# Notebook: a three-helix-plus minibinder against a DUF2059 domain

The target is a DUF2059 domain-containing protein from unclassified Synechococcus; the sequence shown may be only one domain of it.

Target sequence: MTTQASVLGLLLVSNVPVLAQPPSEALVREALACTRAEERFTVGRDNGFQAGFNSVASSSMLPEAVKQEILRRFQRVADQVFSWRDVESRFIELYQTHYTKAELEGLMRFCSDPAYRALVEADLKMIPASMQIGVEFQPQIQSLMQKELEEVFQELSK

Starting binder, 86 residues: EDDDEDIAEAIMERLIKLAKEIIKDLKEKYGDDDDDEIEFFVMQLLAQLLSFYFLFFGDFNPELFLKFLRRLISSSSFRRRRRRRR

Folding the sequences together gives this model.
Amino acid sequence: MTTQASVLGLLLVSNVPVLAQPPSEALVREALACTRAEERFTVGRDNGFQAGFNSVASSSMLPEAVKQEILRRFQRVADQVFSWRDVESRFIELYQTHYTKAELEGLMRFCSDPAYRALVEADLKMIPASMQIGVEFQPQIQSLMQKELEEVFQELSK
Amino acid sequence: EDDDEDIAEAIMERLIKLAKEIIKDLKEKYGDDDDDEIEFFVMQLLAQLLSFYFLFFGDFNPELFLKFLRRLISSSSFRRRRRRRR
């Protein structure tokens, strides 16, 4: 009760429209550019997909030429379905739902800071290395996914 | 956010269409002996792309994810092959 009453009192007395106001699409696009979101998305997608492909390919008896053609074709599928242009509008909607205008304006004050720019660059370079942590769990993930697919196949056999 | 299911359905339909084209082309190129393995391989990669979609769009929704897996399986050639065995 006291926590809810305190939050309500602050909203009634202080800048409620500022606290509740969603960011504009233009402000979200600036925030996405500030954090280099397109590059982070593309690098993360490509590295994650390559790791998943390697796991599936290691257990497959298909000829290597067939595996490589499947990889090439699915990289094109990823580019057609999960390009930044395909997902950007969804990220904009997500940011407008979960962030306030004030929060993103706060982020924008840091965008020109050289230390922040260096941090963003370092985070981008970290993505392939951090994906290797996930590779350690890939056998467990593949086993669970195979189990789920087998359950769906059994359901379809009725 | 309330429209997450509709957005996911559009992506799923595009993925299923592209996967069917890949499977068809590879079966024609490499023959029947590998047909089941090709389909299984492609379906596993498709499930991984769906997993990336849910991770990038925030909340992982297991009910929505399972719904997509079921729609993928029910619309694939796996369904026709299994029915022919019966």

No laboratory measurements inform these notes: structures, rankings and binding effects are all computed predictions.

The site is mostly helical. Its center is a greasy surface built from the target's Phe41, Phe49, Phe53, Val56, Ile70, Phe74, Val77 and Phe82, with Leu62 on a neighboring loop. Charged residues, among them Glu69, Arg73, Asp86, Arg90 and Glu93, lie around it. A second nonpolar patch, Leu149, Val152, Phe153 and Leu156, sits on a later helix.

In the starting model, binder helix 1 lies along Val66 to Arg90, mixing leucines with charged residues. Helix 2 supplies most of the nonpolar contacts to the center, and helices 3 and 4 reach the second patch. Each design below is compared with the baseline, the best design so far.

## 1. Y30L + L49Y

This design ranks far worse, and the baseline stays. In the baseline, Tyr30 on helix 1 packs against the target's Val66 and hydrogen-bonds to its Glu69, while Leu49 on helix 2 only grazes the Phe49, Phe74 and Phe82 region. The model of the variant is too uncertain to compare contacts. Leucine cannot make tyrosine's side-chain hydrogen bond, which may contribute, but the two mutations are not separated.

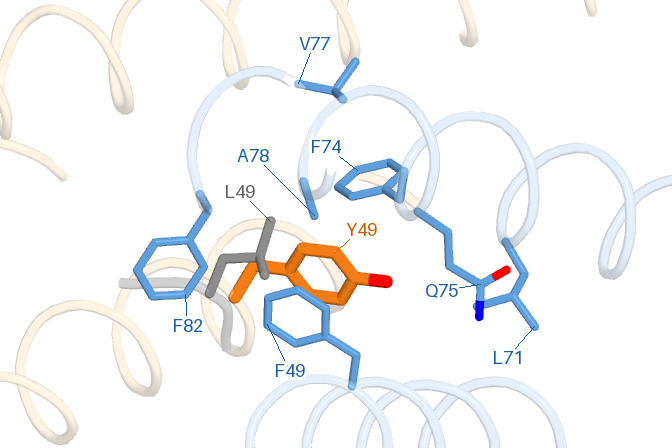
Close-up of L49Y, old side chain gray and new one orange, with target residues Phe49, Leu71, Phe74, Gln75, Val77, Ala78 and Phe82 in blue. The close-ups each come from a single predicted structure, whose polar contacts are dashed; the description keeps to bonds found in a majority of the models.

## 2. Y30E + F56L + R70L

The triple mutant is expected to reduce affinity, so it is not carried forward. Glu30 keeps the packing on the target's Val66 but loses the hydrogen bond to Glu69. On helix 2, Leu56 still touches the target's Phe41 but no longer Phe91; on helix 3, Leu70 gains Leu156. A likely factor is that glutamate brings negative charge toward the target's own Glu69. The shares of the three mutations remain unknown.

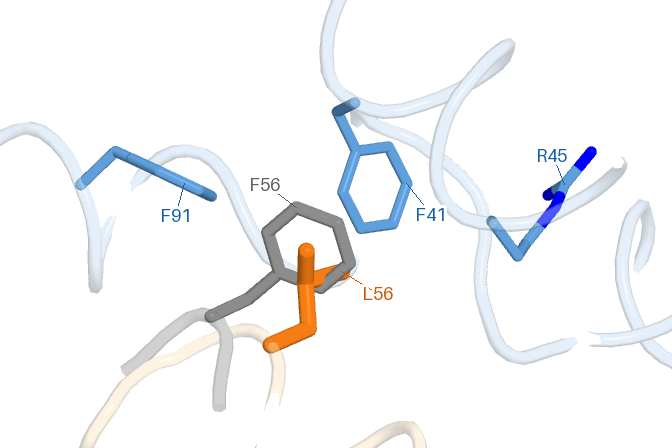
Close-up of F56L with target residues Phe41, Arg45 and Phe91.

## 3. L46I + F57I

Predicted stability of the complex is essentially unchanged, and the baseline is kept. Both positions are on helix 2. Ile46 packs on the target's Phe74 just as Leu46 does. Phe57 covers Val87 and Arg90, whereas Ile57 only brushes Arg90. Elsewhere, binder Tyr30 gains packing on Glu69 and Ile73 reaches Leu149. Swapping one nonpolar side chain for another keeps the chemistry similar, which plausibly fits the flat result.

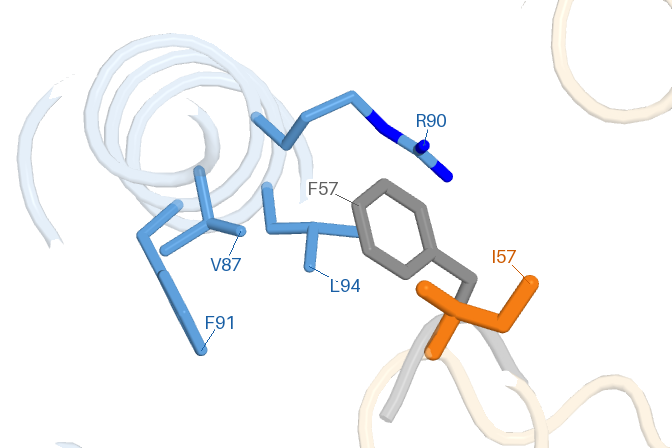
Close-up of F57I with target residues Val87, Arg90, Phe91 and Leu94.

## 4. D25P + R86S

Here the complex is predicted to be destabilized, and the baseline holds. Asp25, on helix 1, forms a salt bridge with the target's Arg73; Pro25 can only pack against it. Arg86, at the binder's tail, has little contact with Ser157 to begin with, and Ser86 has none. Binder Val42 also loses its packing on Phe74. Losing the negative charge opposite Arg73 is a reasonable suspect, though R86S comes with it.

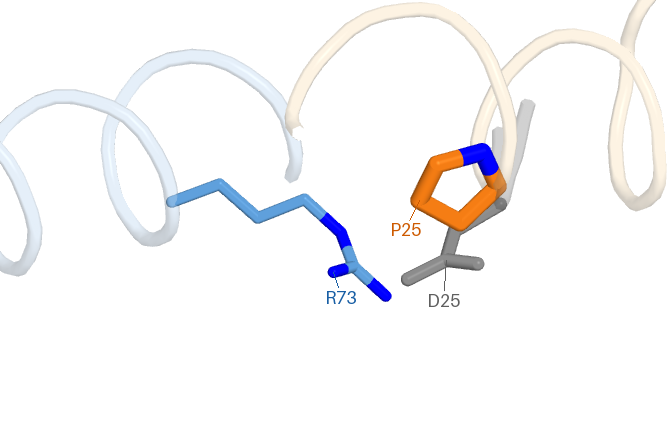
Close-up of D25P with target residue Arg73.

## 5. Y30L + E37A

This pair ranks worse and leaves the baseline in place. Tyr30 offers packing on the target's Val66 and a hydrogen bond to Glu69. Glu37, at the start of helix 2, hydrogen-bonds to Ser60 and packs on Leu62. The variant's placement is not predicted reliably, so its new contacts cannot be read. Both replacements lack the polar groups that make those hydrogen bonds, a possible reason for the drop, but neither can be blamed alone.

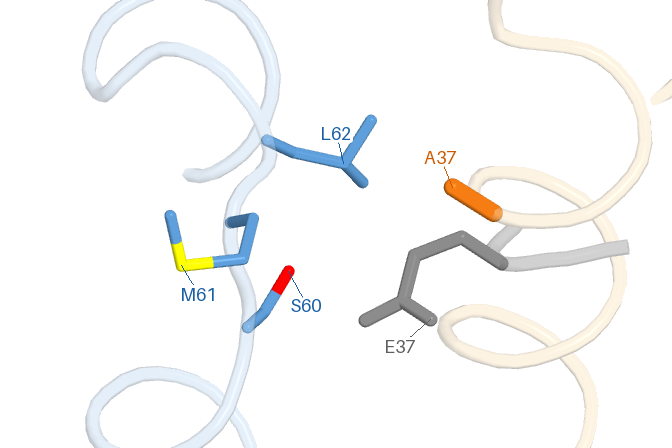
Close-up of E37A with target residues Ser60, Met61 and Leu62.

## 6. E1Y + D25P + F78Y

Affinity is expected to fall with this combination, so the baseline does not change. Residue 1 touches nothing on the target before or after. Pro25 again replaces the Arg73 salt bridge with packing alone. On helix 4, Phe78 packs on the target's Phe153, but Tyr78 has only marginal contact. Leu18 and Ile22 pick up Val81 and Val77, while Glu37 loses its hydrogen bond to Ser60. The lost charge pairing at Arg73 may again matter, without being isolated.

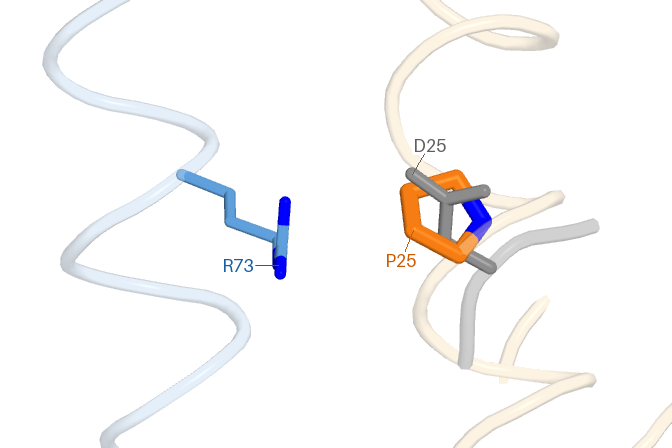
Close-up of D25P with target residue Arg73.

## 7. F41V + I73V

The design ranks worse than the baseline, which is retained. Phe41, on helix 2, is among the broadest contacts in the interface, packing on the target's Phe53, Val56, Ala57, Ser60, Leu62, Lys67 and Ile70. Val41 keeps only Val56, Leu62 and Ile70. On helix 3, Val73 holds Phe153 and Leu156 but gives up Val152. Both mutations shrink a nonpolar side chain, and the larger loss of contact is at position 41; that points to size, without proving it.

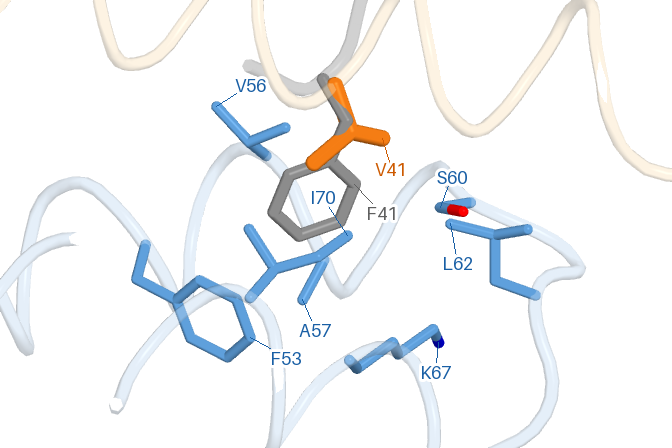
Close-up of F41V with target residues Phe53, Val56, Ala57, Ser60, Leu62, Lys67 and Ile70.

## 8. Y30H + S74T

Predicted to destabilize the complex, this pair is set aside. His30 keeps the packing on the target's Val66 but not the hydrogen bond to Glu69. Position 74, on helix 3, has no steady target contact with either serine or threonine. New packing appears from binder Phe52 to Met131 and from Phe57 to Leu94, evidently without compensating. The missing bond to Glu69 is the clearest local change and a tentative explanation.

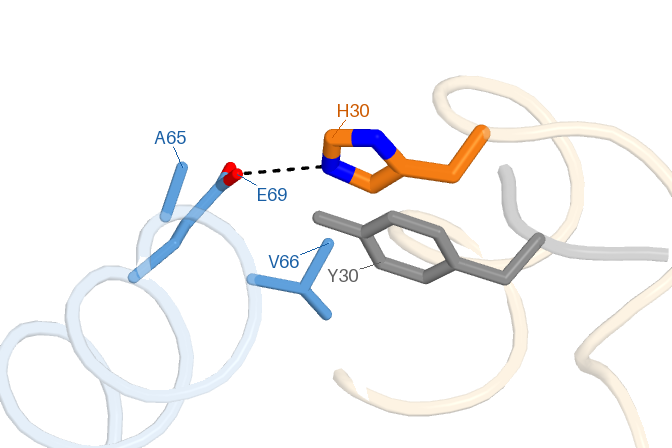
Close-up of Y30H with target residues Ala65, Val66 and Glu69.

## 9. R14K + F57K

This design ranks worse; the baseline survives. Arg14, on helix 1, packs on the target's Val81, pairs with Asp86 and hydrogen-bonds to the backbone of Gln80. Lys14 retains only the Val81 packing. On helix 2, Lys57 trades Phe57's packing on Val87 and Arg90 for a hydrogen bond from its own backbone to Arg90. Placing a positive lysine near the target's positive Arg90 is probably unfavorable, but the loss at position 14 could equally count.

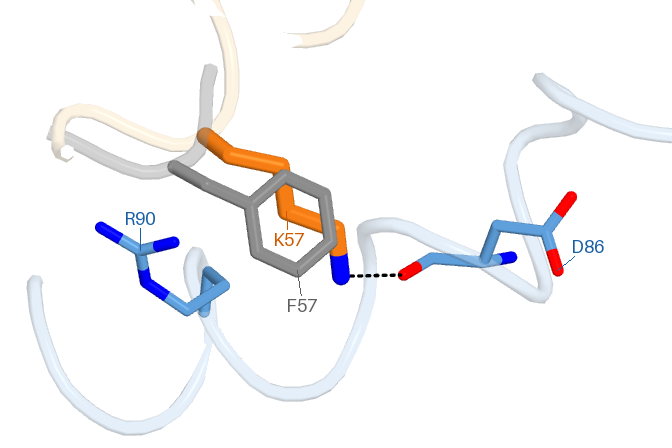
Close-up of F57K, with the old binder laid onto the new pose, and target residues Asp86 and Arg90.

## 10. L18V + E37N + L49R

A large drop in rank follows, and the baseline remains. Leu18 on helix 1 packs on the target's Val77, Glu37 contacts Ser60 and Leu62, and Leu49 lies loosely near Phe49, Phe74, Val77, Ala78 and Phe82. With no dependable model of the variant, the new contacts are unknown. Arg49 would put a charge beside a largely nonpolar surface, a plausible liability, though three mutations arrive together.

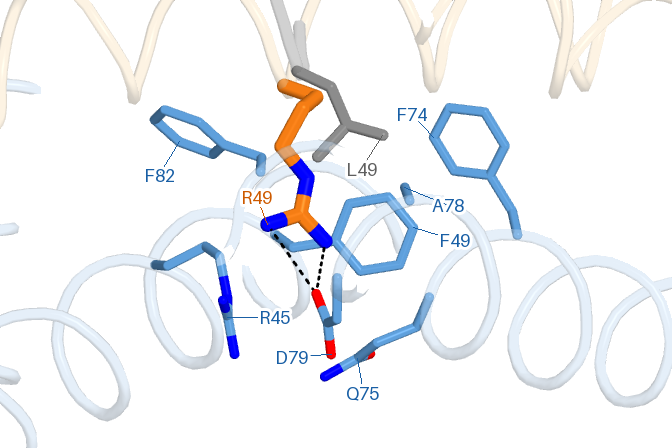
Close-up of L49R with target residues Arg45, Phe49, Phe74, Gln75, Ala78, Asp79 and Phe82.

## 11. R14W + L26Y + R86N

The combination is expected to reduce affinity strongly, so nothing is carried forward. Arg14 begins with its Asp86 salt bridge, a hydrogen bond to the Gln80 backbone and packing on Val81. Leu26, also on helix 1, packs on the target's Glu69 and Ile70, while Arg86 has only faint contact with Ser157. The predicted pose is not reliable enough to show what replaces these. Tryptophan lacks the positive charge that pairs with Asp86, one possible cause among three mutations.

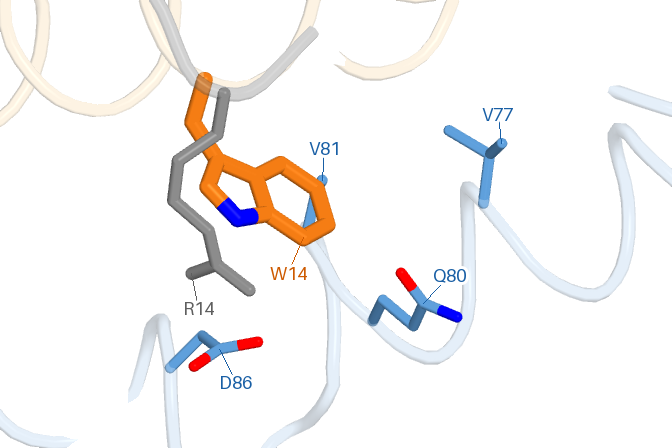
Close-up of R14W, with the variant laid onto the earlier design's pose, and target residues Val77, Gln80, Val81 and Asp86.

## 12. L15F + D34F + R70N

The ranking barely moves, and the baseline stays. On helix 1, Phe15 keeps Leu15's packing on the target's Val81 and adds Val77. At the start of helix 2, Phe34 keeps Leu62 and adds Pro63. Asn70, on helix 3, packs on Phe153, where Arg70 has no steady contact. More contacts thus bring no predicted gain, and the contacts do not explain why.

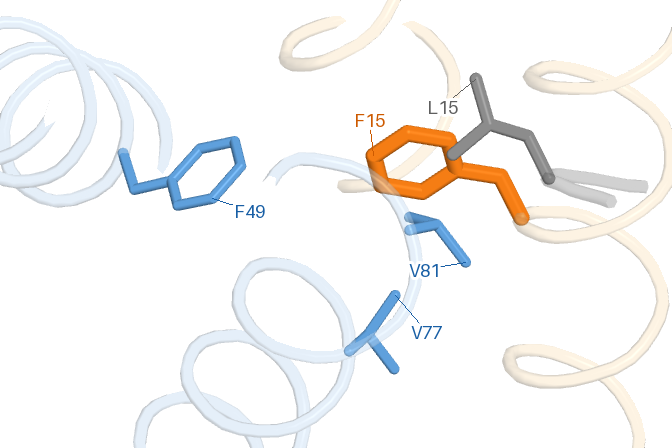
Close-up of L15F with target residues Phe49, Val77 and Val81.

## 13. Y53V + P62R

This design ranks better and becomes the new baseline. Val53, on helix 2, still packs on the target's Phe82, as Tyr53 does. On helix 3, Pro62 has no steady target contact, whereas Arg62 packs on Glu148 and forms a salt bridge with it. Binder Leu26 also gains Arg73 and Phe56 gains Val87, while Glu37 loses its hydrogen bond to Ser60. The new pairing of opposite charges is a plausible source of the gain, but Y53V may share it.

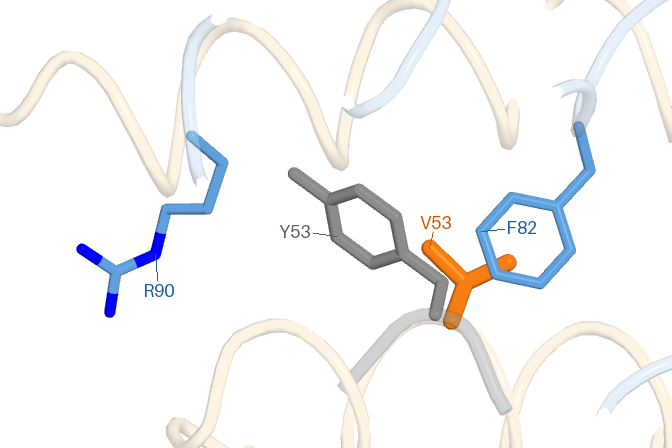
Close-up of Y53V with target residues Phe82 and Arg90.

## 14. A47I + R82W

The pair is predicted to stabilize the complex, and it replaces the baseline. Ile47, on helix 2, gives up Ala47's packing on the target's Leu149. On helix 4, Trp82 takes up that residue while keeping the Phe153 contact Arg82 already has. Binder Arg79 now packs on Phe153 too. A large aromatic side chain suits this nonpolar patch, which probably helps; what A47I adds is not isolated.

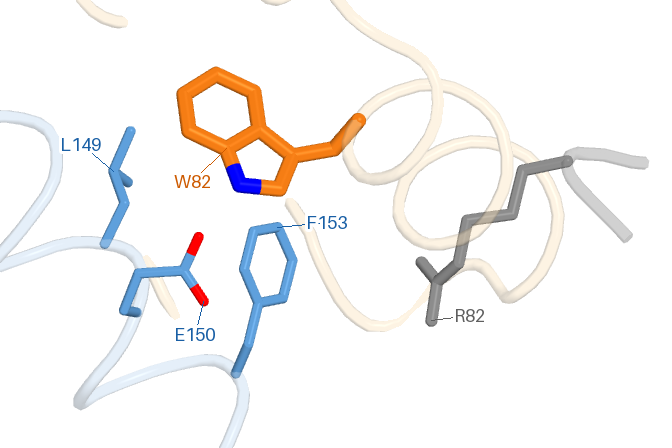
Close-up of R82W, with the old binder laid onto the new pose, and target residues Leu149, Glu150 and Phe153.

## 15. D4V + F56M

No clear shift in predicted affinity appears, so the baseline is unchanged. Asp4, near the start of helix 1, pairs with the target's Arg90 but also sits near the like-charged Glu93. Val4 keeps only packing on Arg90. On helix 2, Met56 holds Phe41 and Phe91 but releases Val87 and Arg90. Binder Phe52 gains Phe82 and Arg70 gains Leu156. Removing both an attraction and a repulsion at position 4 could roughly cancel.

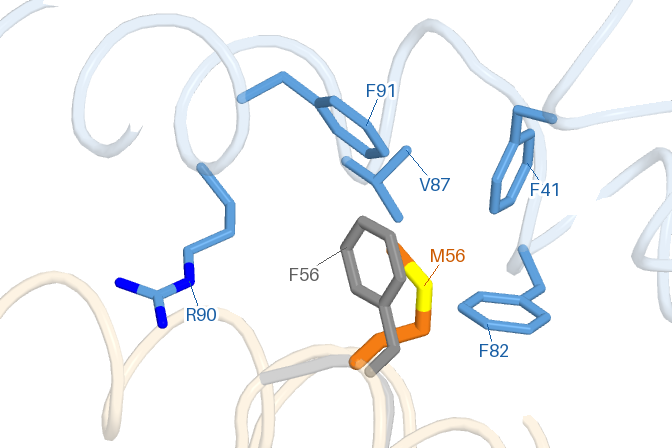
Close-up of F56M with target residues Phe41, Phe82, Val87, Arg90 and Phe91.

## 16. L45G + L66R

Rank falls steeply, and the baseline is kept. Leu45, in the middle of helix 2, packs on the target's Phe49, Phe53, Val56 and Phe74; Gly45 retains only a trace of Phe74. On helix 3, Arg66 keeps Val152 and adds salt bridges with Glu148, Glu151 and Glu155. Those new charge pairs do not rescue the design. Glycine has no side chain to fill the greasy center, the likeliest reason, though L66R is present too.

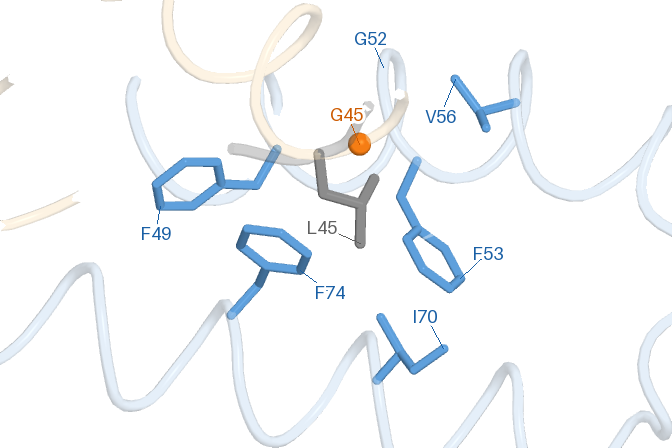
Close-up of L45G with target residues Phe49, Gly52, Phe53, Val56, Ile70 and Phe74.

## 17. L26K + F78T

These mutations are expected to reduce affinity, and the baseline stands. Lys26, on helix 1, forms a salt bridge with the target's Glu69 but loses Leu26's packing on Ile70 and Arg73. On helix 4, Thr78 loses contact with Phe153. Binder Arg14 also drops its bonds to Asp86 and the Gln80 backbone. Smaller, more polar threonine is a poor match for Phe153, a likely but unisolated contributor.

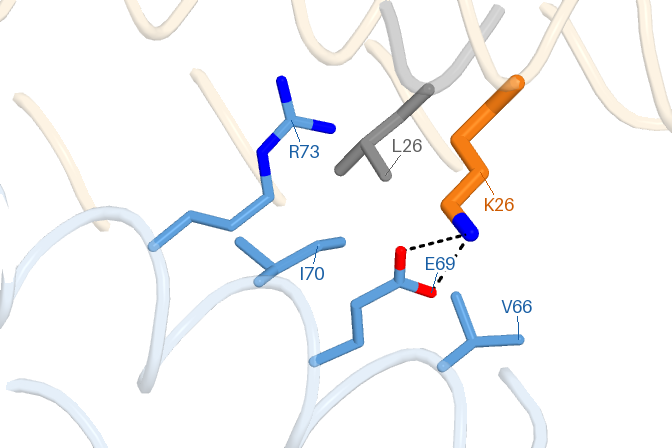
Close-up of L26K with target residues Val66, Glu69, Ile70 and Arg73.

## 18. Q48V + F56V + L69I

The triple mutant ranks better and becomes the baseline. On helix 2, Val48 packs on the target's Gly52 as Gln48 does. Val56 drops Phe41, keeps Val87 and Phe91, gains Phe82, and hydrogen-bonds to Arg90 through its own backbone. Ile69, on helix 3, loses Leu149 and Val152. Arg62 loses its salt bridge with Glu148, and Arg14 its bond to the Gln80 backbone. With gains and losses mixed, the contacts do not clearly explain the improvement.

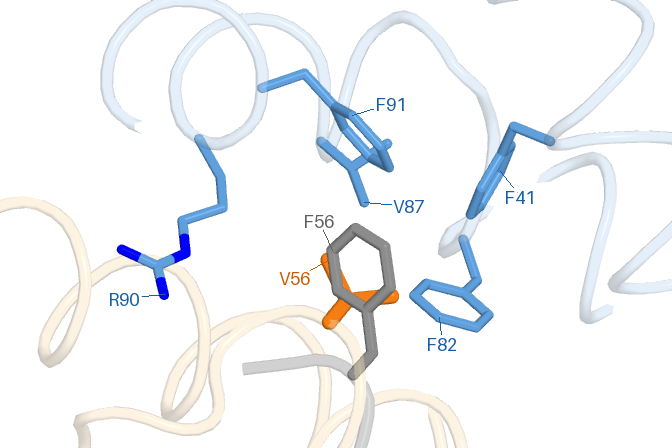
Close-up of F56V with target residues Phe41, Phe82, Val87, Arg90 and Phe91.

## The final design

The last baseline is the overall best and ranks far better than the starting binder. It carries A47I, Q48V, Y53V, F56V, P62R, L69I and R82W, and its interface is predicted with confidence.

Final binder sequence: EDDDEDIAEAIMERLIKLAKEIIKDLKEKYGDDDDDEIEFFVMQLLIVLLSFVFLVFGDFNRELFLKFIRRLISSSSFRRRWRRRR

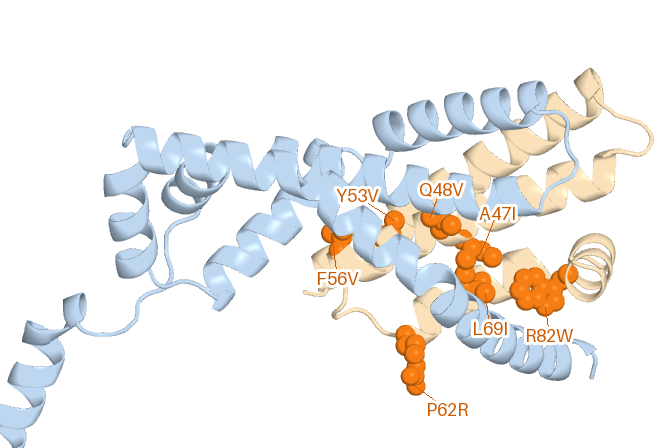
The whole final complex, target pale blue and binder pale orange, with side chains that differ from the start as orange spheres.

## What this target wants from a binder

The predictions favor a nonpolar helix 2 against the target's greasy center. Phe41 and Leu45 make its broadest contacts; designs that shrink them to valine or glycine rank worse, though each has a partner mutation. Leu49 is best left nonpolar, since designs with tyrosine or arginine there fall far. Valine fits the better-ranked designs at 48, 53 and 56. Position 57 tolerates isoleucine, while lysine appears only in a worse design.

Helix 1 needs specific polar partners among its leucines. Tyr30, facing Val66 and Glu69, is replaced by leucine, glutamate or histidine only in worse designs. The same holds for Arg14 near Asp86, Asp25 opposite Arg73, and Glu37 at the start of helix 2 beside Ser60. None of these is tested alone. Leu26 also seems best kept, while Leu15 accepts phenylalanine.

At the second patch, aromatic side chains are favored: Trp82 over Leu149 and Phe153, and Phe78 on Phe153, where tyrosine and threonine accompany losses. Extra salt bridges are a weaker guide. Arg62's pairing with Glu148 arrives with one gain and disappears during another, and three new pairs at position 66 do not offset the loss of Leu45.

What to avoid, then, is charge or missing bulk against the greasy center, and loss of the polar partners on helix 1. Contact counting alone is also unsafe, because added contacts sometimes leave the predicted ranking unchanged.